The binder covers a largely helical surface of the divalent-cation tolerance protein CutA from Verrucomicrobiae, together with a loop near the end of the chain. Aliphatic side chains lie among charged ones on these helices, offering both nonpolar packing and hydrogen bonds.

Target sequence: MEEASDYSIVWVTAPDLKVAHDLVKEVLALHLAACAKIIPGIESHYWWQSQLESASECQIVFKTRKALMAALGEVIQAHHPYEVPECVSVAMQAGLPSYLQWIDQETDQSPTNA

Starting nanobody sequence: EVQVVESGGGLVQPGGSLRLSCAASGFSFSRLPVYIAWYRQAPGNQHERVAIILSLGVTAYRDSVKGRFTISRDNAKNTGYLQMNSLKSEDTAVYYCATFWFDRSGGSTLNEYWGQGTQVTVSS

Predicted structure:
């Protein structure tokens, strides 16, 4: 495995699959991430008005280059139905060289020519 | 009718500067959440994205131009810009402005319009 400090994993929570699909389509169409995984049926537990509540949501996991995180974040902020959506990143520690190269290639594409 | 037109290309010596402009008509940067990107293509190569500026002003750059090129926009003038400093022979290419926005009616359709390109030549 090769050191991957220029790469990032970005976690975004969506309220349902329709929102998740739309966000993924928008981010990938601009090549601001190489791929996305959608994990449906997650349980979110959170404090709301002094009550512990829960909701069924979807988790989106993007893989991209660190240099694109700010641009990815703007797409999420502009198009996510929440005013304050979960959109957080985790630095990638290491990856297979061919996988990291693939991320580079897919985040350097034109939207029309993808 | 929608049009995107690049200007500002030319011949420049290594280390020199050029400012490219991307003028749009038929749609409004102020009324649509338009993203602007600059691409370039040298002979025998594929298009590569040089820079992108999103509707709220966040930017991203290709590593080989970061620190030398600056993308910007003036929504009131319906125009995007690429300031190219410290130019190298490797920057020689046709530069294209592309504009994008998503139409969220019916499932998030991508609209895109490209200019015809402006030549940038960096040579002694």
């Amino acid at each position: 495995m090769e050191e991957a400090s220029d790469y990032s994993i970005v976690w975004v929570t969506a309220p349902d699959l329709k929102v998740a699909h739309d966000l993924v389509k928008e981010v990938l169409a601009l090549h601001l991430a190489a791929c996305a995984k959608i994990i449906p049926g997650i349980e979110s537990h959170y404090w709301w008005q002094s009550q512990l509540e829960s909701a069924s949501e979807c988790q989106i996991v993007f893989k991209t280059r660190k240099a694109l995180m700010a641009a990815l974040g703007e797409v999420i902020q502009a198009h996510h139905p929440y005013e304050v959506p979960e959109c957080v990143s985790v630095a990638m520690q290491a990856g297979l060289p061919s996988y990291l190269q693939w991320i580079d290639q897919e985040t350097d594409q034109s939207p029309t020519n993808a | 009718e929608v049009q995107v037109v690049e200007s500002g290309g030319g011949l420049v010596q290594p280390g020199g500067s050029l400012r490219l402009s991307c003028a749009a008509s038929g749609f409004s940067f102020s009324r649509l959440p338009v993203y602007i990107a600059w691409y370039r293509q040298a002979p025998g190569n594929q298009h590569e994205r040089v820079a992108i500026i999103l509707s709220l002003g966040v930017t991203a750059y290709r590593d080989s131009v970061k620190g030398r090129f600056t993308i910007s926009r003036d929504n009131a003038k319906n125009t995007g810009y690429l300031q190219m400093n410290s130019l190298k022979s490797e920057d020689t290419a046709v530069y294209y402005c592309a504009t994008f926005w998503f139409d969220r009616s019916g499932g998030s359709t991508l609209n895109e319009y490209w200019g015809q390109g402006t030549q940038v030549t960096v040579s002694s």

All structures and outcomes here are computed predictions, and none has been confirmed by experiment. Each candidate changes the binder and is compared with the best design so far, from which it is made. Nanobody numbering is sequential along the chain.

## Candidate 1

With p.Leu56Gly in CDR2, the design ranks about the same as the start. Glycine gives up the leucine's packing against target Glu74 but keeps the backbone hydrogen bond to it, while binder Ser55 loses its own backbone bond. The leucine side chain appears dispensable, and the change is not kept.

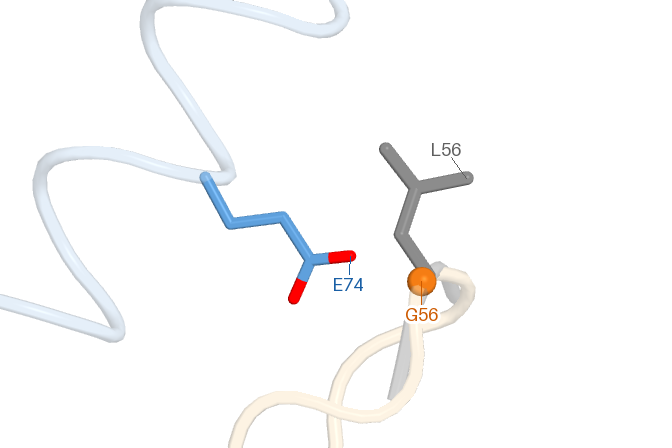
The p.Leu56Gly change beside target Glu74, with the old side chain gray, the new one orange and target residues blue. In every panel, a dashed line is a polar contact in that particular model; the description keeps to bonds found in a majority of the models.

## Candidate 2

Combining p.Val34Ile in CDR1 with p.Ser108Gly in CDR3 leaves the ranking essentially level. Position 34 has no steady target contact either way. Glycine loses the serine's hydrogen bond to target Glu26 and only grazes target Lys25, a loss perhaps offset by new packing from binder Tyr35 and Leu110. Neither change is kept.

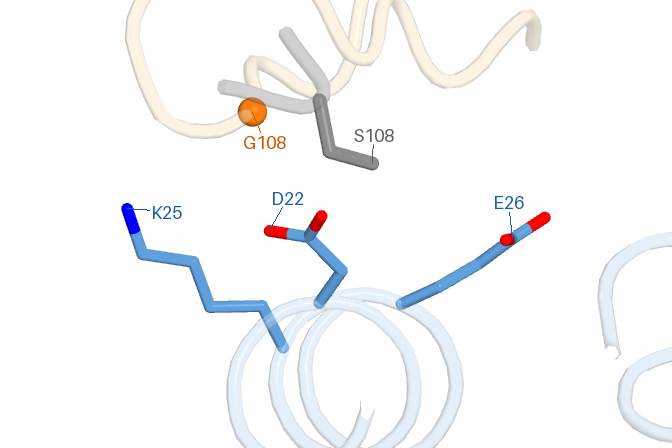
The p.Ser108Gly change with target Asp22, Lys25 and Glu26.

## Candidate 3

The CDR3 change p.Glu112Asp ranks far lower and is dropped. The binder's glutamate hydrogen-bonds to target Thr112, whereas the aspartate variant cannot be placed reliably on the target. A side chain one carbon shorter may fail to reach the loop, although no dependable contacts are available to support this.

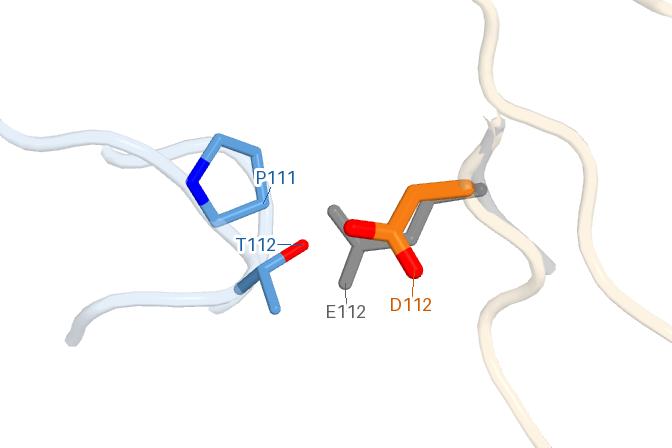
The p.Glu112Asp variant laid onto the earlier design's pose, with target Pro111 and Thr112.

## Candidate 4

Alone, p.Val34Ile ranks on a par with the start and is not retained. Neither side chain steadily engages the target, so the extra carbon probably has little to offer. Elsewhere, binder Ser108 gains a hydrogen bond to target Asp22, and binder Tyr35 loses contact with target Val75.

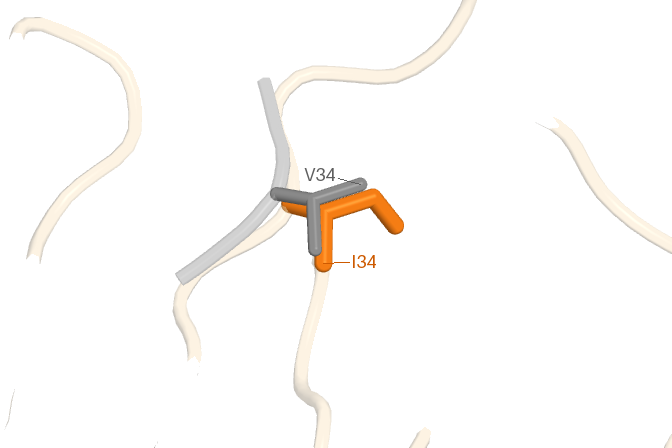
The p.Val34Ile change, with no target residue close enough to be drawn.

## Candidate 5

The candidate carrying p.Val58Thr in CDR2 ranks higher and becomes the best design so far. Threonine keeps the valine's packing against target Ala70 and Glu74 and its backbone bond to Glu74, but loses target Ala71. Its hydroxyl adds another hydrogen bond to Glu74, and supplying this donor at nearly the same size probably explains the gain.

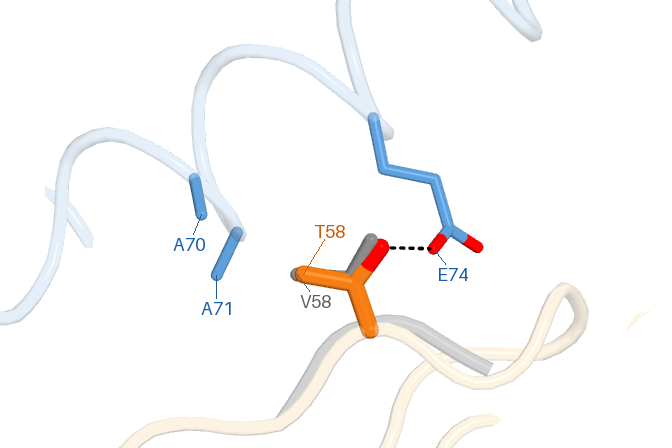
The p.Val58Thr change with target Ala70, Ala71 and Glu74.

## Candidate 6

Together, p.Ser108Lys and p.Glu112Gln in CDR3 rank lower and are discarded. Lysine forms a salt bridge with target Glu26 and reaches target Asp22, but lacks the serine's backbone bond to target Lys25. Glutamine loses the glutamate's packing against target Thr112, and binder Arg104 leaves target His79. The cost cannot be assigned to either change alone.

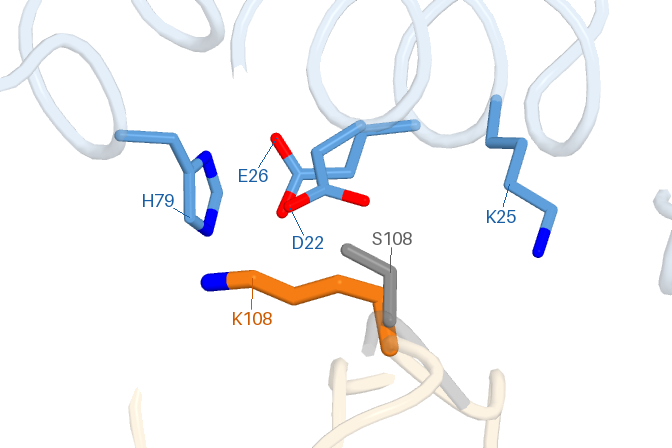
The p.Ser108Lys change with target Asp22, Lys25, Glu26 and His79.

## Candidate 7

With p.Ser108Pro, the design ranks higher, and the change is carried forward. Proline gives up the serine's hydrogen bond to target Glu26 but rests against target Asp22, Lys25 and Glu26, keeping the backbone bond to Lys25. Binder Leu110 also meets target Pro111. Broader packing and a stiffer CDR3 are plausible reasons.

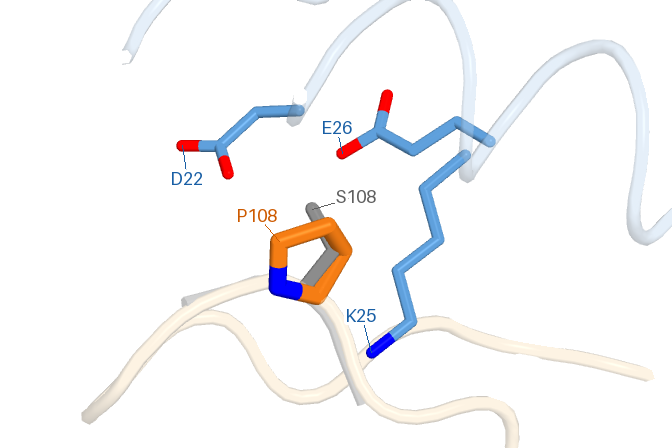
The p.Ser108Pro change with target Asp22, Lys25 and Glu26.

## Candidate 8

The CDR3 change p.Phe100Met ranks higher and is kept. Both side chains contact target Leu30 and Pro111, so the benefit may come from flexible methionine letting its neighbours settle. Binder Leu110 gains packing against target Ala29 and Leu30, and binder Tyr39 against target Pro111, although binder Pro108 loses its backbone bond.

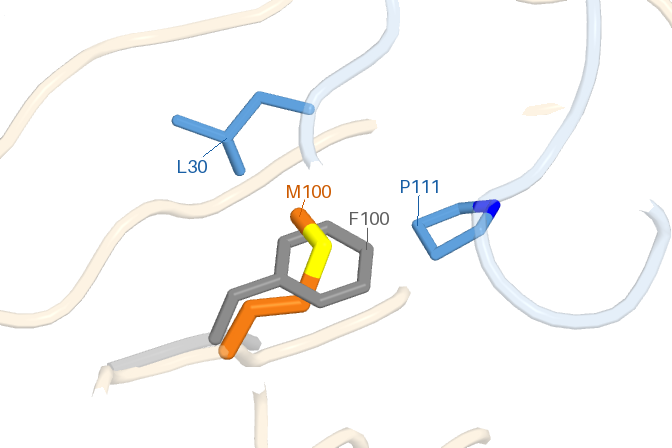
The p.Phe100Met change with target Leu30 and Pro111.

## Candidate 9

Pairing p.Ser55Pro in CDR2 with p.Arg104Tyr in CDR3 gives a design that ranks higher, and both are carried forward. Proline loses the serine's backbone bond to target Glu74. Tyrosine replaces the arginine's salt bridge to target Glu26 with a hydrogen bond and packing, and still hydrogen-bonds to target His79. Binder Tyr35 regains target Val75. Either change, or both, could account for the gain.

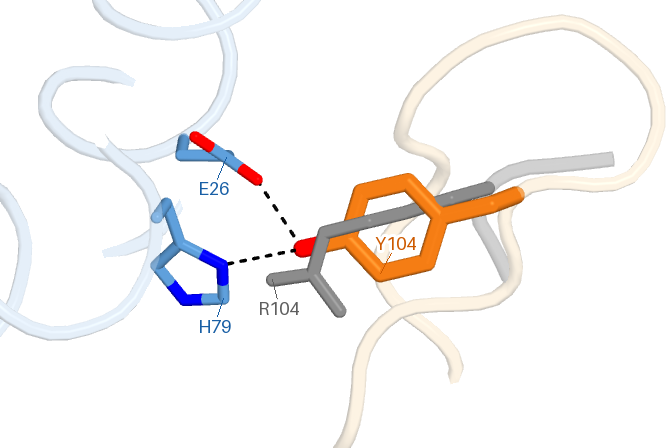
The p.Arg104Tyr change with target Glu26 and His79.

## Candidate 10

With p.Thr58Tyr, the design ranks far lower, so threonine stays. Tyrosine lies against target Ala70, Ala71 and Glu74, but both of the threonine's hydrogen bonds to Glu74 disappear, as does the backbone bond from binder Leu56. The bulky ring probably displaces CDR2 from this carboxylate.

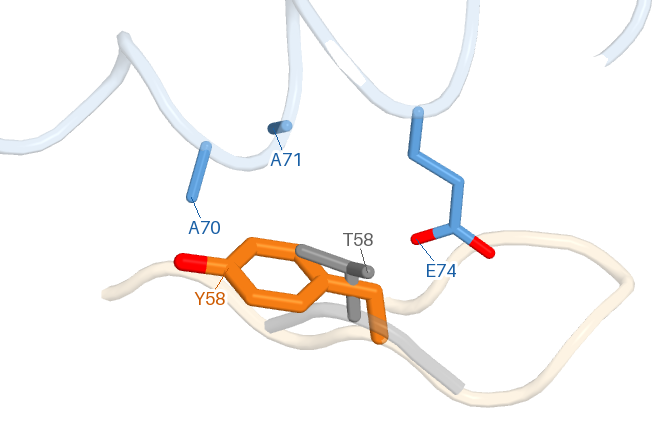
The p.Thr58Tyr change with target Ala70, Ala71 and Glu74.

## Candidate 11

The two reversions p.Pro55Ser and p.Met100Phe together rank lower and are not kept. Serine recovers its backbone bond to target Glu74, and phenylalanine contacts target Leu30 and Pro111, where methionine now reaches only the latter. Binder Tyr35 loses target Val75. The outcome agrees with the earlier preference for methionine, but leaves the role of position 55 unresolved.

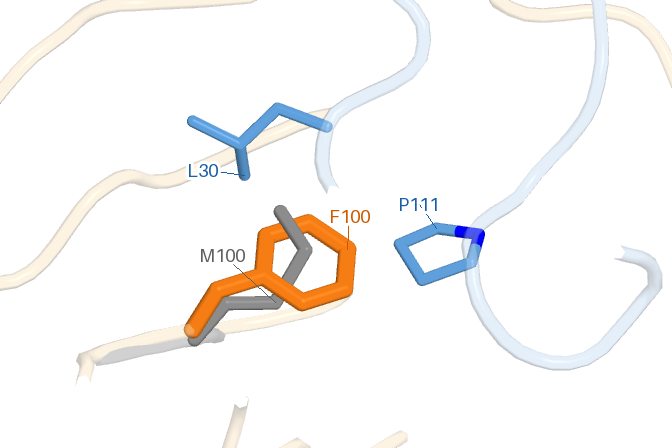
The p.Met100Phe change with target Leu30 and Pro111.

## Candidate 12

In CDR1, p.Tyr35Gln ranks far lower and is rejected. Tyrosine spans target Leu30 and Val75, whereas glutamine reaches only Leu30. Binder Pro108 and Leu110 also lose some packing, while binder Tyr39 and Phe102 gain contacts. This nonpolar patch seems to suit a broad ring better than a flexible amide.

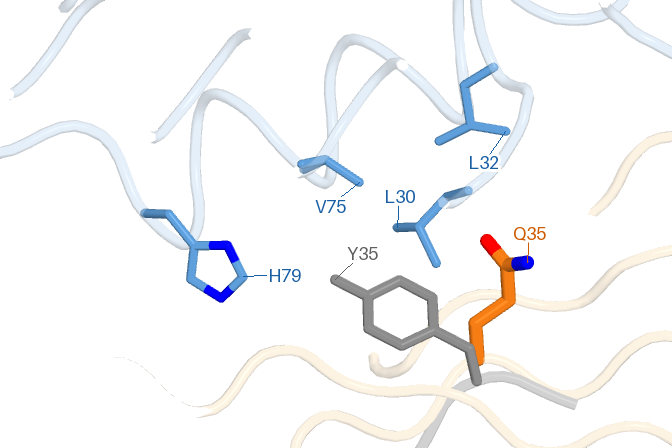
The p.Tyr35Gln change with target Leu30, Leu32, Val75 and His79.

## Candidate 13

The candidate with p.Phe102Gly in CDR3 ranks far lower and is set aside. Phenylalanine covers target Glu26, Ala29 and Leu30, while glycine merely brushes Glu26. Binder Pro108 also loses target Asp22 and Glu26, suggesting that the ring both covers the helix and supports the surrounding loop.

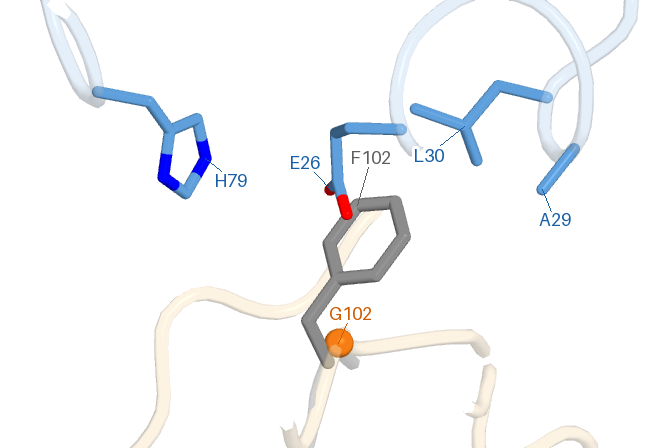
The p.Phe102Gly change with target Glu26, Ala29, Leu30 and His79.

## Candidate 14

The reversion p.Pro108Ser ranks lower, so proline remains. Serine restores hydrogen bonds to target Lys25 and Glu26 but loses the packing against target Asp22 and Glu26. As in candidate 7, the ring's fit or rigidity appears to outweigh these polar contacts.

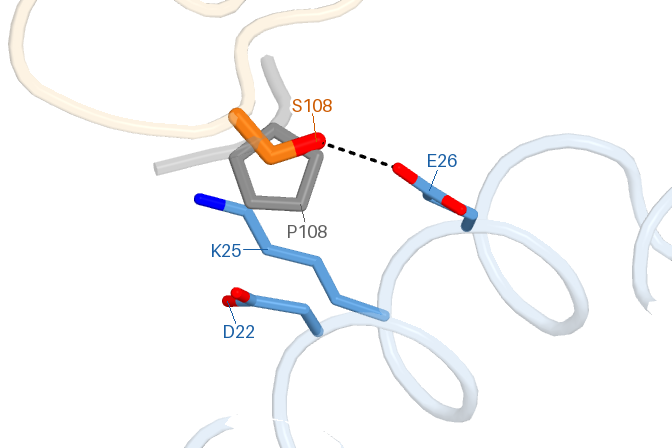
The p.Pro108Ser change with target Asp22, Lys25 and Glu26.

## Candidate 15

Introducing p.Gly57Tyr in CDR2 leaves the ranking about the same, and glycine is retained. Both residues make only marginal contact with target Glu74, so the added ring probably points away from the interface.

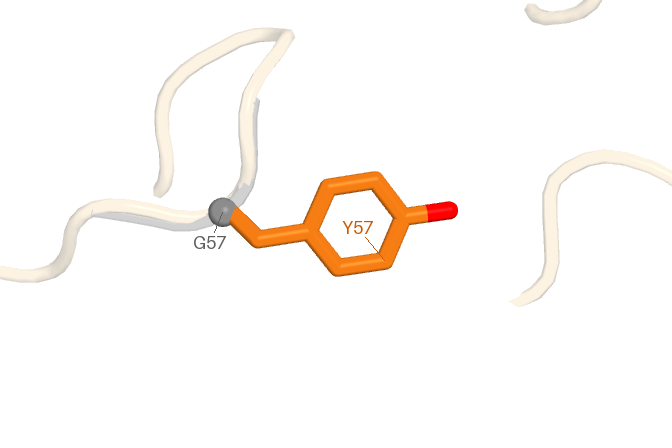
The p.Gly57Tyr change, with no target residue close enough to be drawn.

## Candidate 16

With both p.Phe102Ser and p.Tyr104Val, the design ranks far lower, and neither is kept. Serine hydrogen-bonds to target Glu26 but loses the phenylalanine's packing. Valine loses the tyrosine's bonds to target Glu26 and His79 and makes no steady contact, and binder Pro108 again loses packing. The drop resembles candidate 13, so the share due to position 104 is unknown.

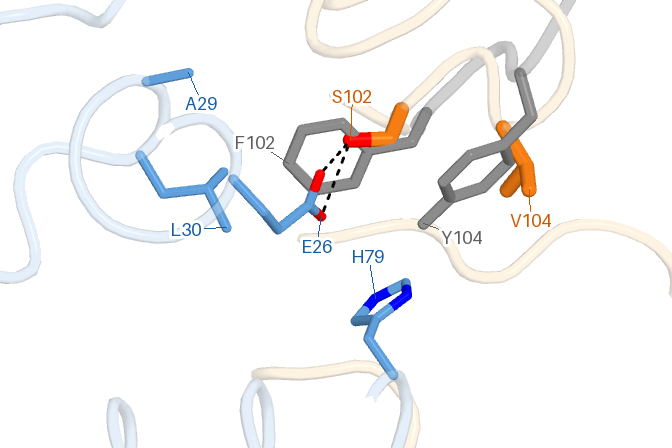
The p.Phe102Ser and p.Tyr104Val changes with target Glu26, Ala29, Leu30 and His79.

## Candidate 17

The CDR2 change p.Leu54His ranks far lower and is dropped. Leucine sits against target Ala71 and Glu74, whereas the histidine variant yields no trustworthy arrangement of the complex. A rigid, polar ring may fit poorly in the leucine's place, but this remains an inference.

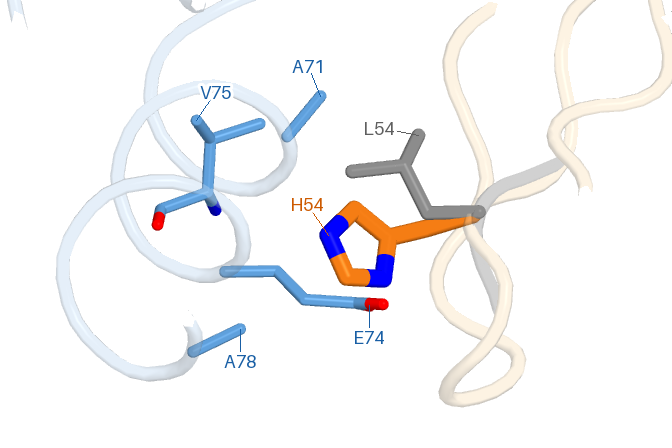
The p.Leu54His variant laid onto the earlier design's pose, with target Ala71, Glu74, Val75 and Ala78.

## The overall best design

Candidate 9 is the overall best and ranks far higher than the start, with a confidently predicted interface. It carries p.Ser55Pro, p.Val58Thr, p.Phe100Met, p.Arg104Tyr and p.Ser108Pro.

Final sequence: EVQVVESGGGLVQPGGSLRLSCAASGFSFSRLPVYIAWYRQAPGNQHERVAIILPLGTTAYRDSVKGRFTISRDNAKNTGYLQMNSLKSEDTAVYYCATMWFDYSGGPTLNEYWGQGTQVTVSS

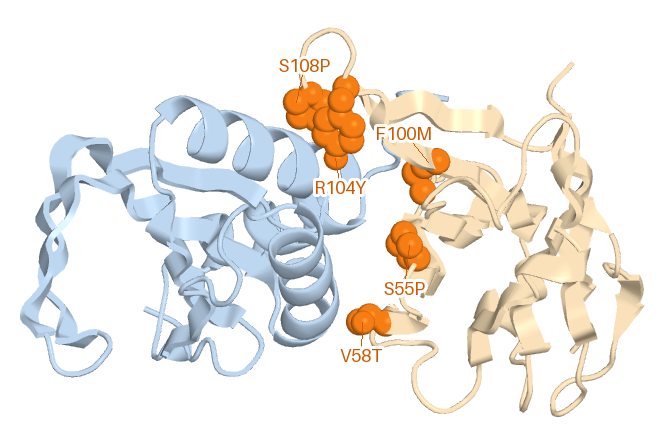
The whole final complex, with the target pale blue, the binder pale orange and side chains that differ from the start as orange spheres.

The predictions favor aromatic cover around target Leu30, supplied by binder Tyr35 and Phe102, with a flexible methionine at binder position 100. Beside target Asp22, Lys25 and Glu26, they favor proline at binder position 108. Around target Glu74, they favor an aliphatic Leu54 and a compact, hydrogen-bonding Thr58 in the binder, with the backbone bonds from positions 56 and 58 intact. Binder Pro55 and Tyr104 are supported only as a pair. At the target's terminal loop, binder position 112 does better as glutamate than as aspartate, and framework Tyr39, Arg49, Arg62 and Trp114 make contacts that no change tests.

The changes tried at binder positions 34, 56 and 57 make little difference. The predictions argue against removing the rings at 35 or 102, placing a bulky ring at 58, introducing histidine at 54 or shortening the side chain at 112.